# Mutating a minibinder against a bacterial response regulator

A single arginine supplies the only positive charge at a largely hydrophobic site on our target, a response regulator from the Rhizobium/Agrobacterium group. We follow an 81-residue minibinder as it is mutated against this site. All structures and changes in binding are computed, not measured.

Target sequence: MEILVVEDNEIIGDAVTGRLQADGNSVEWRKSVASALAASELQTFDCVVLDLRLPDGNGFRFLDNLRDRGIRTPVLILTAFDQISDQIAGIAHGADDHLTKPFSLPELSRRVARLGQSRTEPLLSLRRKS

Starting binder: PPGLTPRERRIRELFRQLRDLMQLSYPDEPGATDFLAEPAPDDPGAGIAHAEDLLARTDEPAIRRVGRRILRELREALRAQ

The two are predicted to dock like this:
């Protein structure tokens, strides 16, 4: 799968990227809202892993931009807290799932795989390439 | 904070990086990362030994790779006098 990771923490980003690559994915890693918005052909990603706390603002700015442009790529939010307000905000902004820190890399991997598979299933099981 | 030498700032930053990395481990052992709750441990050598033990028990190659890099830099910072 093609995965976009939006995470400014060098340590978290490095480890997440490494795990997702080891799972057989192509991973692009961006460290800010602006640099994530500059990623080429945002519609081509099968899943986005999005940290809400970024140096140039709230990660919801990125998610809102995607949804305002009609891009429905599945988005997994990373949060620092398991708060009802963060879950409600994620739904309101159009996120597809969330993980609260601390999270395990196997759990992140499972959720990314499920979300990317869900992207290919909404076409009523029709093969687009056929 | 004010008053830290560059070496002390580097050591604090490296322990912060270890704390961030251990966020990616699902905590099965309450208190296992308590030595990372402070900006830097009172005894950095003991902190390194404890982190090495945690990394040896972690069954995640990405965490081991990043952790080994941080520990190498930390040992280098401690030797730089």
């Amino acid at each position: 799968m093609e995965i976009l990771v939006v995470e400014d923490n060098e340590i978290i980003g490095d480890a997440v990227t490494g795990r997702l690559q080891a799972d057989g994915n192509s991973v692009e890693w961006r460290k800010s809202v602006a640099s994530a918005l500059a990623a080429s052909e945002l519609q081509t990603f099968d899943c986005v892993v999005l940290d809400l706390r970024l140096p140039d603002g709230n990660g919801f700015r990125f998610l809102d931009n995607l949804r305002d442009r009609g891009i429905r790529t599945p988005v997994l939010i990373l949060t620092a807290f398991d708060q009802i307000s963060d879950q409600i905000a994620g739904i309101a902004h159009g996120a597809d799932d969330h993980l609260t820190k601390p999270f395990s890399l196997p759990e992140l991997s499972r959720r990314v795989a499920r979300l990317g598979q869900s992207r290919t299933e909404p076409l009523l099981s029709l093969r687009r390439k056929s | 904070p004010p008053g830290l030498t560059p070496r002390e700032r580097r050591i604090r930053e490296l322990f912060r990086q270890l704390r961030d990395l251990m966020q990616l481990s699902y905590p099965d052992e309450p208190g296992a990362t308590d030595f990372l709750a402070e900006p830097a441990p009172d005894d950095p050598g003991a902190g390194i030994a404890h982190a090495e033990d945690l990394l040896a028990r972690t069954d995640e190659p990405a965490i081991r790779r990043v952790g080994r890099r941080i520990l190498r830099e930390l040992r280098e910072a401690l030797r730089a006098q």

The binder meets the site through helices 1 and 4 and nearby loops. Mutations are always in the binder, and residues of the target are labelled as such.

## 1. D20S, L21F and E60L

In helix 1, Asp20 hydrogen-bonds to target Asn9 and, like Leu21, touches target Ile11. The loop residue Glu60 forms a salt bridge with target Arg19 and rests against target Leu105 and Pro106.

Prediction places this variant below the starting design. The binder docks differently: Phe21 meets target Ile88 and Ile91, Leu60 meets target Leu126, and Ser20 has no lasting partner. Trading polar contacts for hydrophobic surface may encourage this shift.

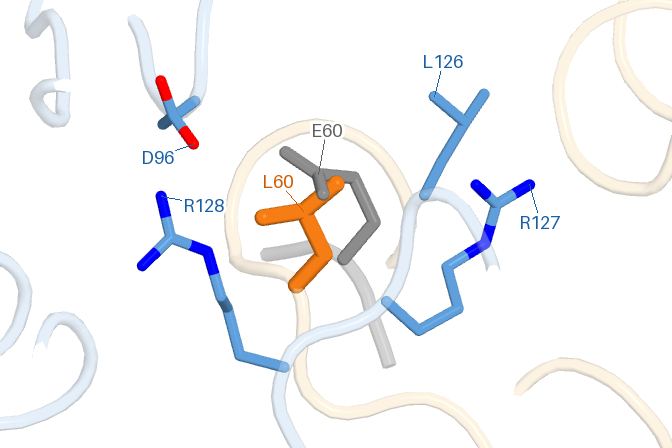
E60L near target Asp96, Leu126, Arg127 and Arg128, with the old binder overlaid on the new pose (old side chain gray, new orange, target blue). Dashes in these pictures mark polar contacts in a single prediction; the text goes by what most predictions agree on, which may be fewer bonds.

## 2. V66I and A77V

Both positions lie in helix 4. Val66 sits against target Ile11, Asp14 and Ala15, whereas Ala77 makes no stable contact.

Calculations indicate that the pair favors complex formation, and it becomes the best design so far. Ile66 keeps the same partners, Val77 stays off the interface, and Glu60 now also packs against target Arg19. Isoleucine's extra carbon may fill the space better, although neither mutation is tested alone.

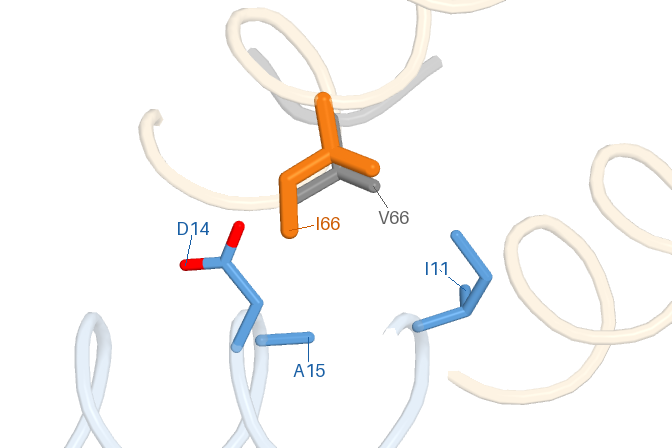
V66I beside target Ile11, Asp14 and Ala15.

## 3. L24V and E60I

Leu24, in helix 1, lies against target Phe103 and Leu105 and shares a backbone hydrogen bond with the latter. Glu60 pairs with target Arg19.

Predicted binding is greatly diminished, and no reliable docking emerges. Valine probably lacks leucine's reach, and isoleucine cannot form a salt bridge.

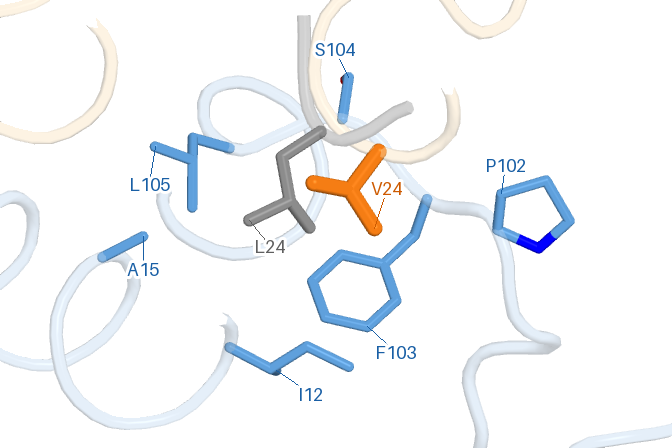
L24V overlaid on the earlier pose, with target Ile12, Ala15, Pro102, Phe103, Ser104 and Leu105.

## 4. E60L and R69L

Leucine replaces two charged residues: Glu60, paired with target Arg19, and Arg69 of helix 4, paired with target Asp14.

The outcome is a large loss of predicted binding, with no convincing placement of the binder. Hydrophobic side chains seem a poor substitute for these salt bridges.

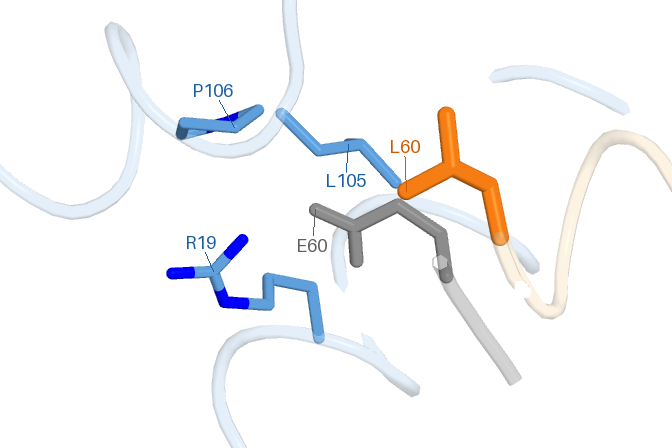
E60L overlaid on the earlier pose, with target Arg19, Leu105 and Pro106.

## 5. D20N and E60L

Asp20, which hydrogen-bonds to target Asn9, becomes its amide, while Glu60, opposite target Arg19, becomes leucine.

Modelling places the variant far below the best design so far and leaves its position uncertain. Asparagine can still hydrogen-bond, so suspicion falls more on the missing glutamate.

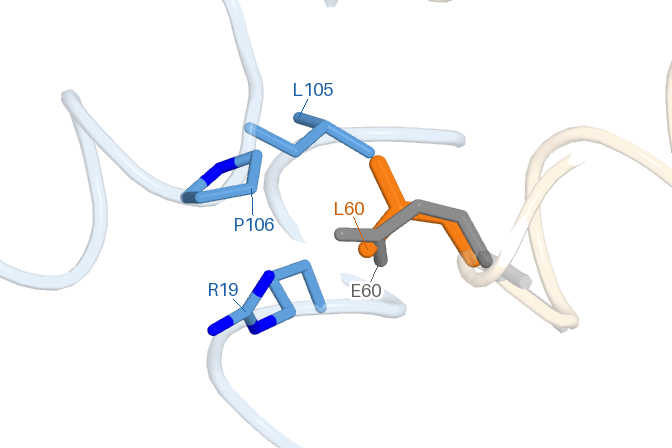
E60L in the earlier pose, beside target Arg19, Leu105 and Pro106.

## 6. L24K, E60Q and A62H

Leu24 contacts target Phe103 and Leu105, Glu60 pairs with target Arg19, and Ala62 of helix 4 sits against target Ala15 and Gly18.

Calculations indicate that these mutations strongly disfavor complex formation, and no clear arrangement results. A charge on a hydrophobic patch, a neutralized salt bridge and a ring in a methyl group's place could each contribute.

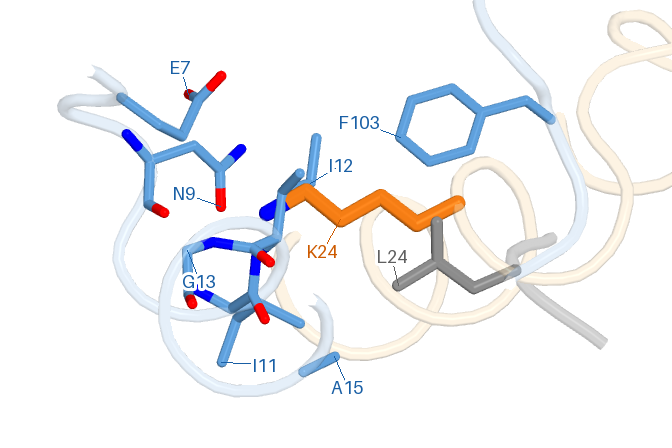
L24K overlaid on the earlier pose, with target Glu7, Asn9, Ile11, Ile12 and Phe103.

## 7. L21E and L24P

Two helix 1 leucines change here: Leu21 touches target Ile11, and Leu24 touches target Phe103 and Leu105.

Expected binding is sharply reduced, and the binder finds no definite position. Glutamate is ill suited to a nonpolar neighbor, and proline may distort the backbone that hydrogen-bonds to target Leu105.

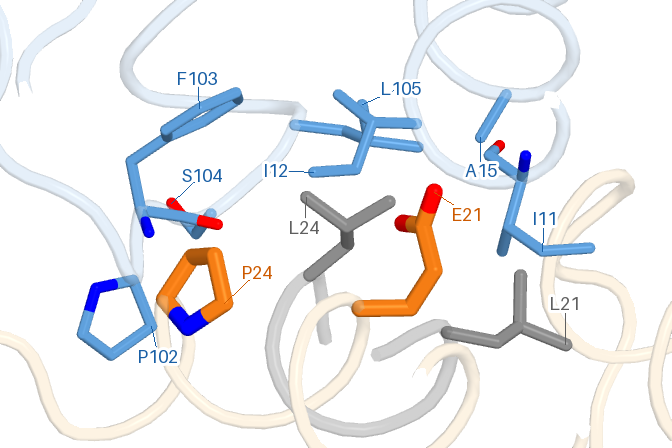
L24P and L21E overlaid on the earlier pose, with target Ile11, Phe103 and Leu105.

## 8. E60Q and I63V

Glu60 and Ile63 of helix 4 both touch target Leu105, and Glu60 also pairs with target Arg19.

The computed outcome is a large loss of binding, without a trustworthy model of the complex. Glutamine keeps the shape of glutamate but not its charge, and valine is one carbon smaller than isoleucine. Either difference could matter.

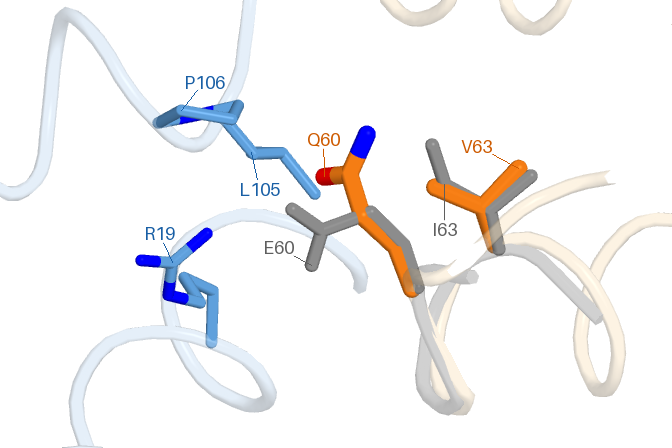
E60Q and I63V overlaid on the earlier pose, with target Arg19, Leu105 and Pro106.

## 9. E60W and A62Y

Aromatic residues replace Glu60, beside target Arg19, and Ala62, against target Ala15 and Gly18.

Prediction puts this variant far below the best design so far, with its docking unresolved. Besides removing a salt bridge, the mutations probably crowd a spot where the helices approach closely.

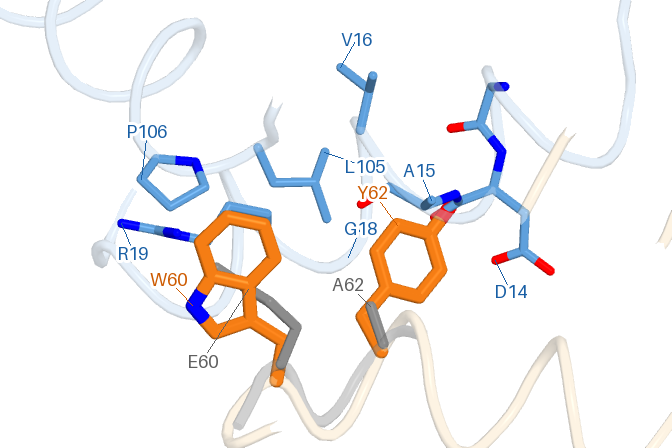
A62Y and E60W overlaid on the earlier pose, with target Ala15, Gly18, Arg19 and Leu105.

## 10. D20E, L24H and E60Y

Asp20 hydrogen-bonds to target Asn9, Leu24 rests on target Phe103 and Leu105, and Glu60 pairs with target Arg19.

Calculations indicate that the combination heavily disfavors association, and no dependable contacts can be assigned. Histidine may be too polar for its patch, tyrosine lacks the negative charge, and the longer Glu20 may miss its partner.

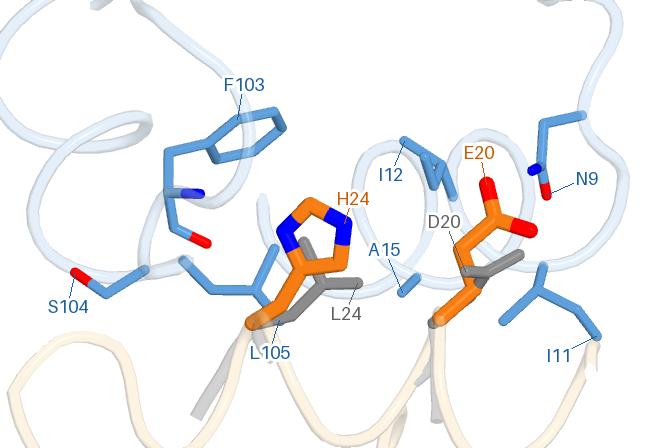
L24H and D20E overlaid on the earlier pose, with target Asn9, Ile11, Phe103 and Leu105.

## 11. L24K and P27N

Leu24 contacts target Phe103 and Leu105, while Pro27, in the following loop, lies along target Pro102, Phe103 and Ser104.

Modelled binding is much weaker, and no settled complex appears. Since Glu60 is retained, the nonpolar contacts along this target loop seem to matter in their own right.

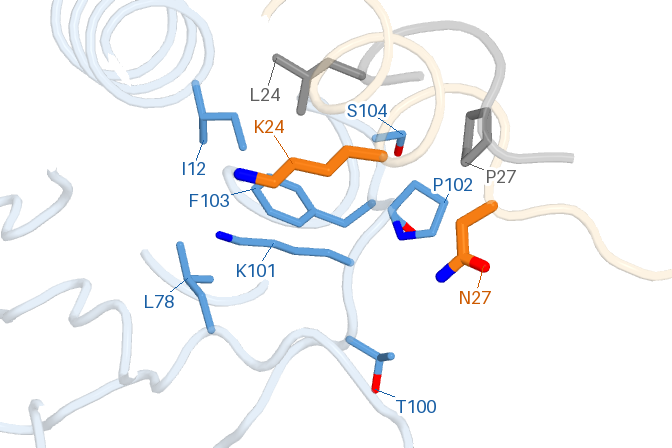
L24K and P27N overlaid on the earlier pose, with target Lys101, Pro102, Phe103 and Ser104.

## 12. L24D and I70L

Leu24 leans on target Phe103 and Leu105, whereas Ile70 of helix 4 only grazes target Ile11.

The outcome is a severe loss of predicted binding, with no reliable placement. I70L is a mild change at a marginal contact, so a carboxylate on the hydrophobic patch is the likelier cause.

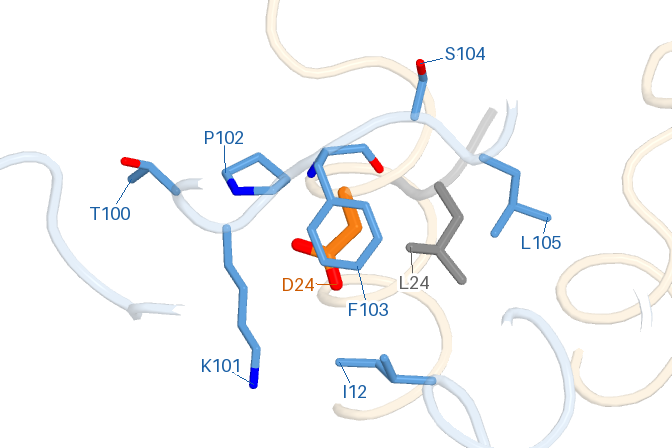
L24D overlaid on the earlier pose, with target Ile12, Lys101, Phe103 and Leu105.

## 13. L24E, E60R and R65K

Leu24 touches target Phe103 and Leu105, Glu60 pairs with target Arg19, and Arg65 of helix 4 pairs with target Asp14.

Modelling ranks the variant far below the best design so far and cannot dock it with confidence. Lysine preserves the charge at 65, but Arg60 would probably repel target Arg19, and Glu24 brings charge to a nonpolar contact.

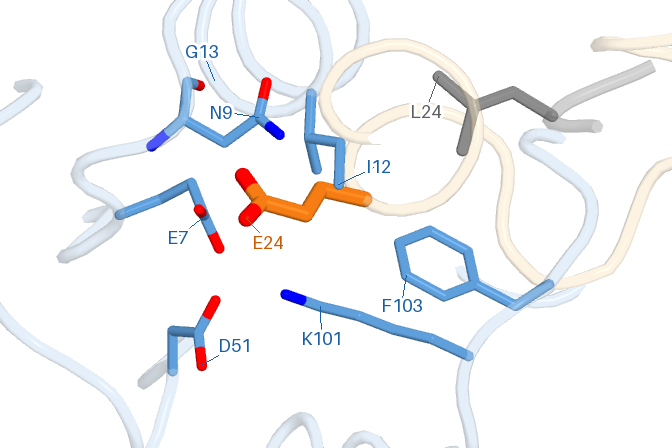
L24E overlaid on the earlier pose, with target Glu7, Asn9, Asp51, Lys101 and Phe103.

## 14. E60D and R65Y

Glu60 and Arg65 form salt bridges with target Arg19 and Asp14, respectively.

Calculations indicate that the pair strongly disfavors complex formation, leaving the geometry undetermined. Aspartate keeps the charge but may fall short of its partner, and tyrosine gives up the other salt bridge.

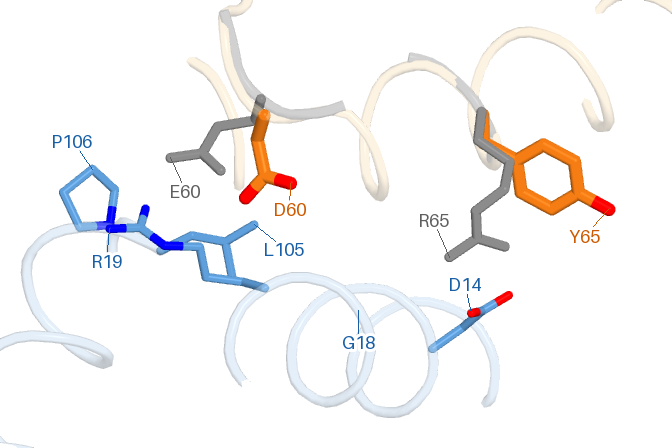
E60D and R65Y overlaid on the earlier pose, with target Asp14, Gly18, Arg19, Leu105 and Pro106.

## 15. D53R and I63V

Asp53, in helix 3, has no lasting contact with the target. Ile63 rests against target Leu105.

Predicted binding is enhanced, and both mutations are carried forward. Arg53 stays off the interface and Val63 only brushes target Leu105, so the contacts do not explain the gain. That I63V is tolerated here points to E60Q as the main liability in variant 8.

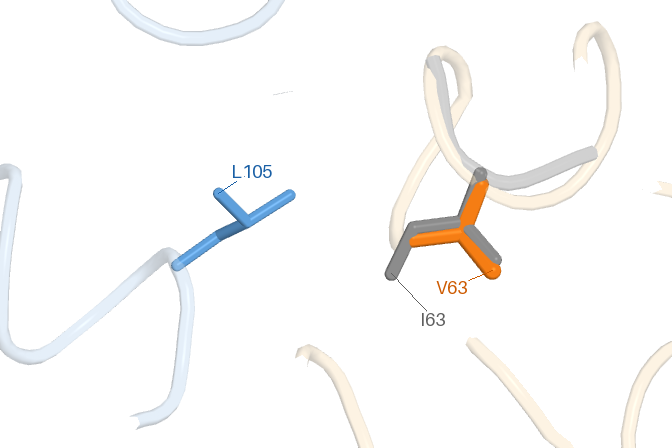
I63V beside target Leu105.

## 16. G31E, A32S and P39R

All three positions lie in helix 2, and none consistently touches the target.

The computed outcome is a gain in binding, making this the best design so far. The new residues form no steady contacts either, and Ala62 loses touch with target Gly18. Replacing glycine and proline might stabilize the helix, but the interface offers no explanation.

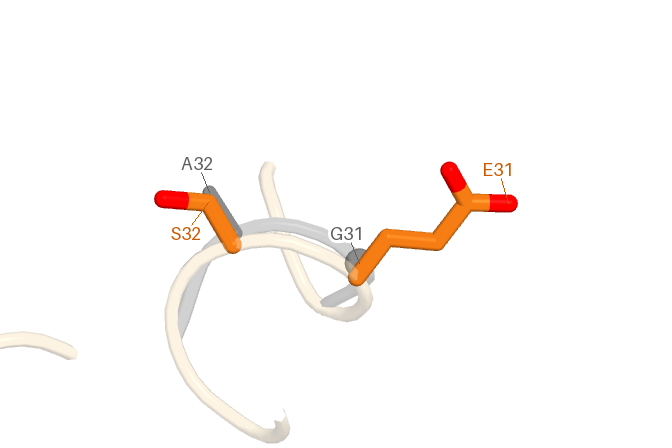
G31E and A32S, with no target residue near enough to draw.

## 17. E60Q, R65M and R69L

Glu60 pairs with target Arg19, while Arg65 and Arg69 both pair with target Asp14.

Prediction places this variant far below the best design so far, with no credible docking. All these salt bridges are removed together, and side chains of roughly similar size apparently cannot compensate.

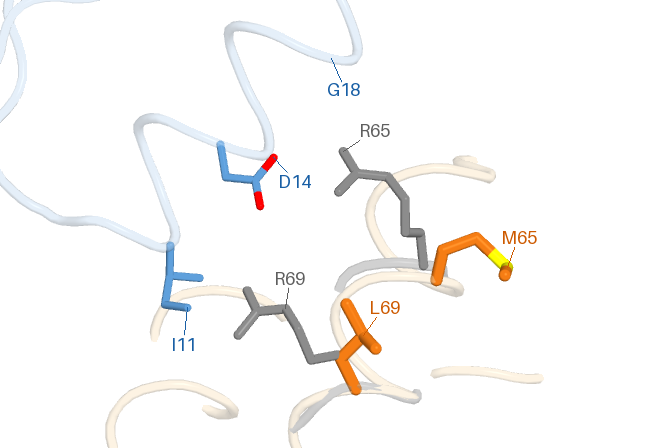
R65M and R69L overlaid on the earlier pose, with target Ile11, Asp14 and Gly18.

## 18. R12Y and R64V

Neither Arg12 in helix 1 nor Arg64 in helix 4 has a stable partner on the target.

Calculations indicate that the mutations are about neutral toward complex formation, and they are not kept. Tyr12 and Val64 also remain off the interface, which probably accounts for the indifference.

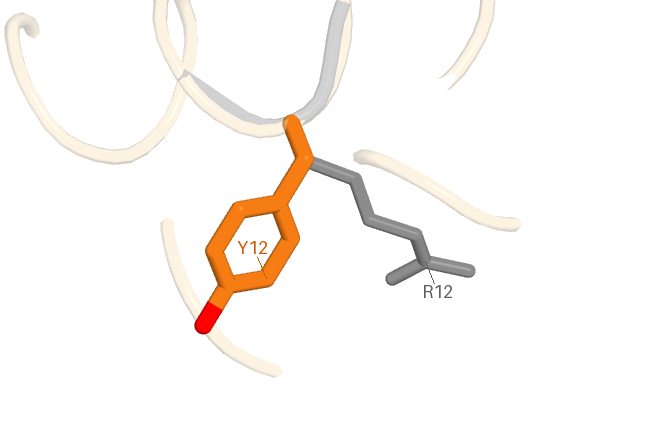
R12Y, with no target residue near enough to draw.

## 19. Q17F, L24A and V63F

Gln17 of helix 1 touches target Ile11, Leu24 contacts target Phe103 and Leu105, and Val63 just reaches target Leu105.

Expected binding is greatly diminished, and no well-defined complex results. Alanine likely leaves a gap at position 24, while the two phenylalanines may crowd their surroundings.

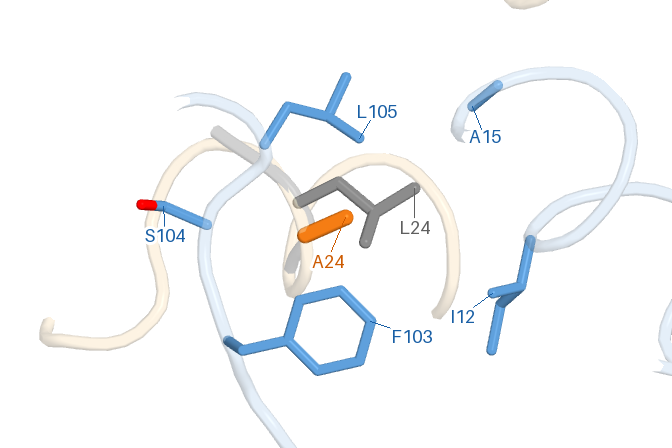
L24A overlaid on the earlier pose, with target Ile12, Ala15, Phe103, Ser104 and Leu105.

## What this target wants from a binder

The best design overall is variant 16, which carries G31E, A32S, P39R, D53R, I63V, V66I and A77V. It is predicted to bind far better than the starting design, and its interface is modelled with confidence.

Final binder: PPGLTPRERRIRELFRQLRDLMQLSYPDEPESTDFLAERAPDDPGAGIAHAERLLARTDEPAVRRIGRRILRELREVLRAQ

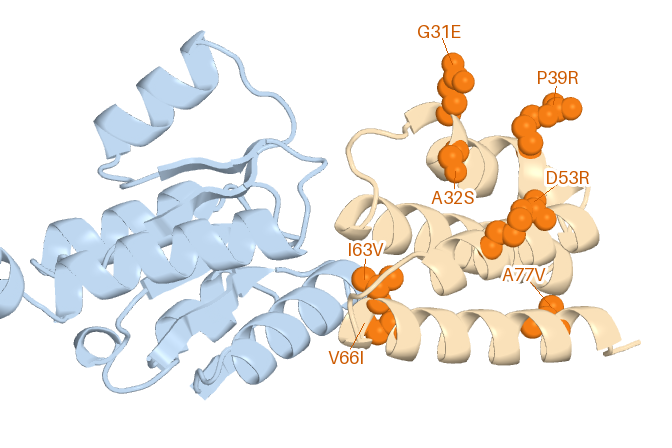
The final complex, with the target pale blue, the binder pale orange and side chains that differ from the start as orange spheres.

The predictions favor a hydrophobic center flanked by complementary charges. Leu24 covers target Phe103 and Leu105 and makes a backbone hydrogen bond to the latter, while Gln23 and Pro27 line the target loop at Pro102. Gln17, Leu21 and Ile66 gather around target Ile11, and a small Ala62 fits against target Ala15. Around these, Glu60 pairs with target Arg19, Arg65 and Arg69 pair with target Asp14, and Asp20 hydrogen-bonds to target Asn9.

Leucine at 24 and glutamate at 60 have the strongest support. Every variant that alters either is predicted to bind worse, although neither is ever mutated alone. The computed gains come from combinations of one-carbon adjustments in helix 4 and mutations away from the interface, or from the latter alone. The predictions therefore favor preserving the salt bridges and avoiding polar, shortened or helix-breaking residues at 24, substitutes for glutamate at 60, and probably bulky rings at 62 and 63.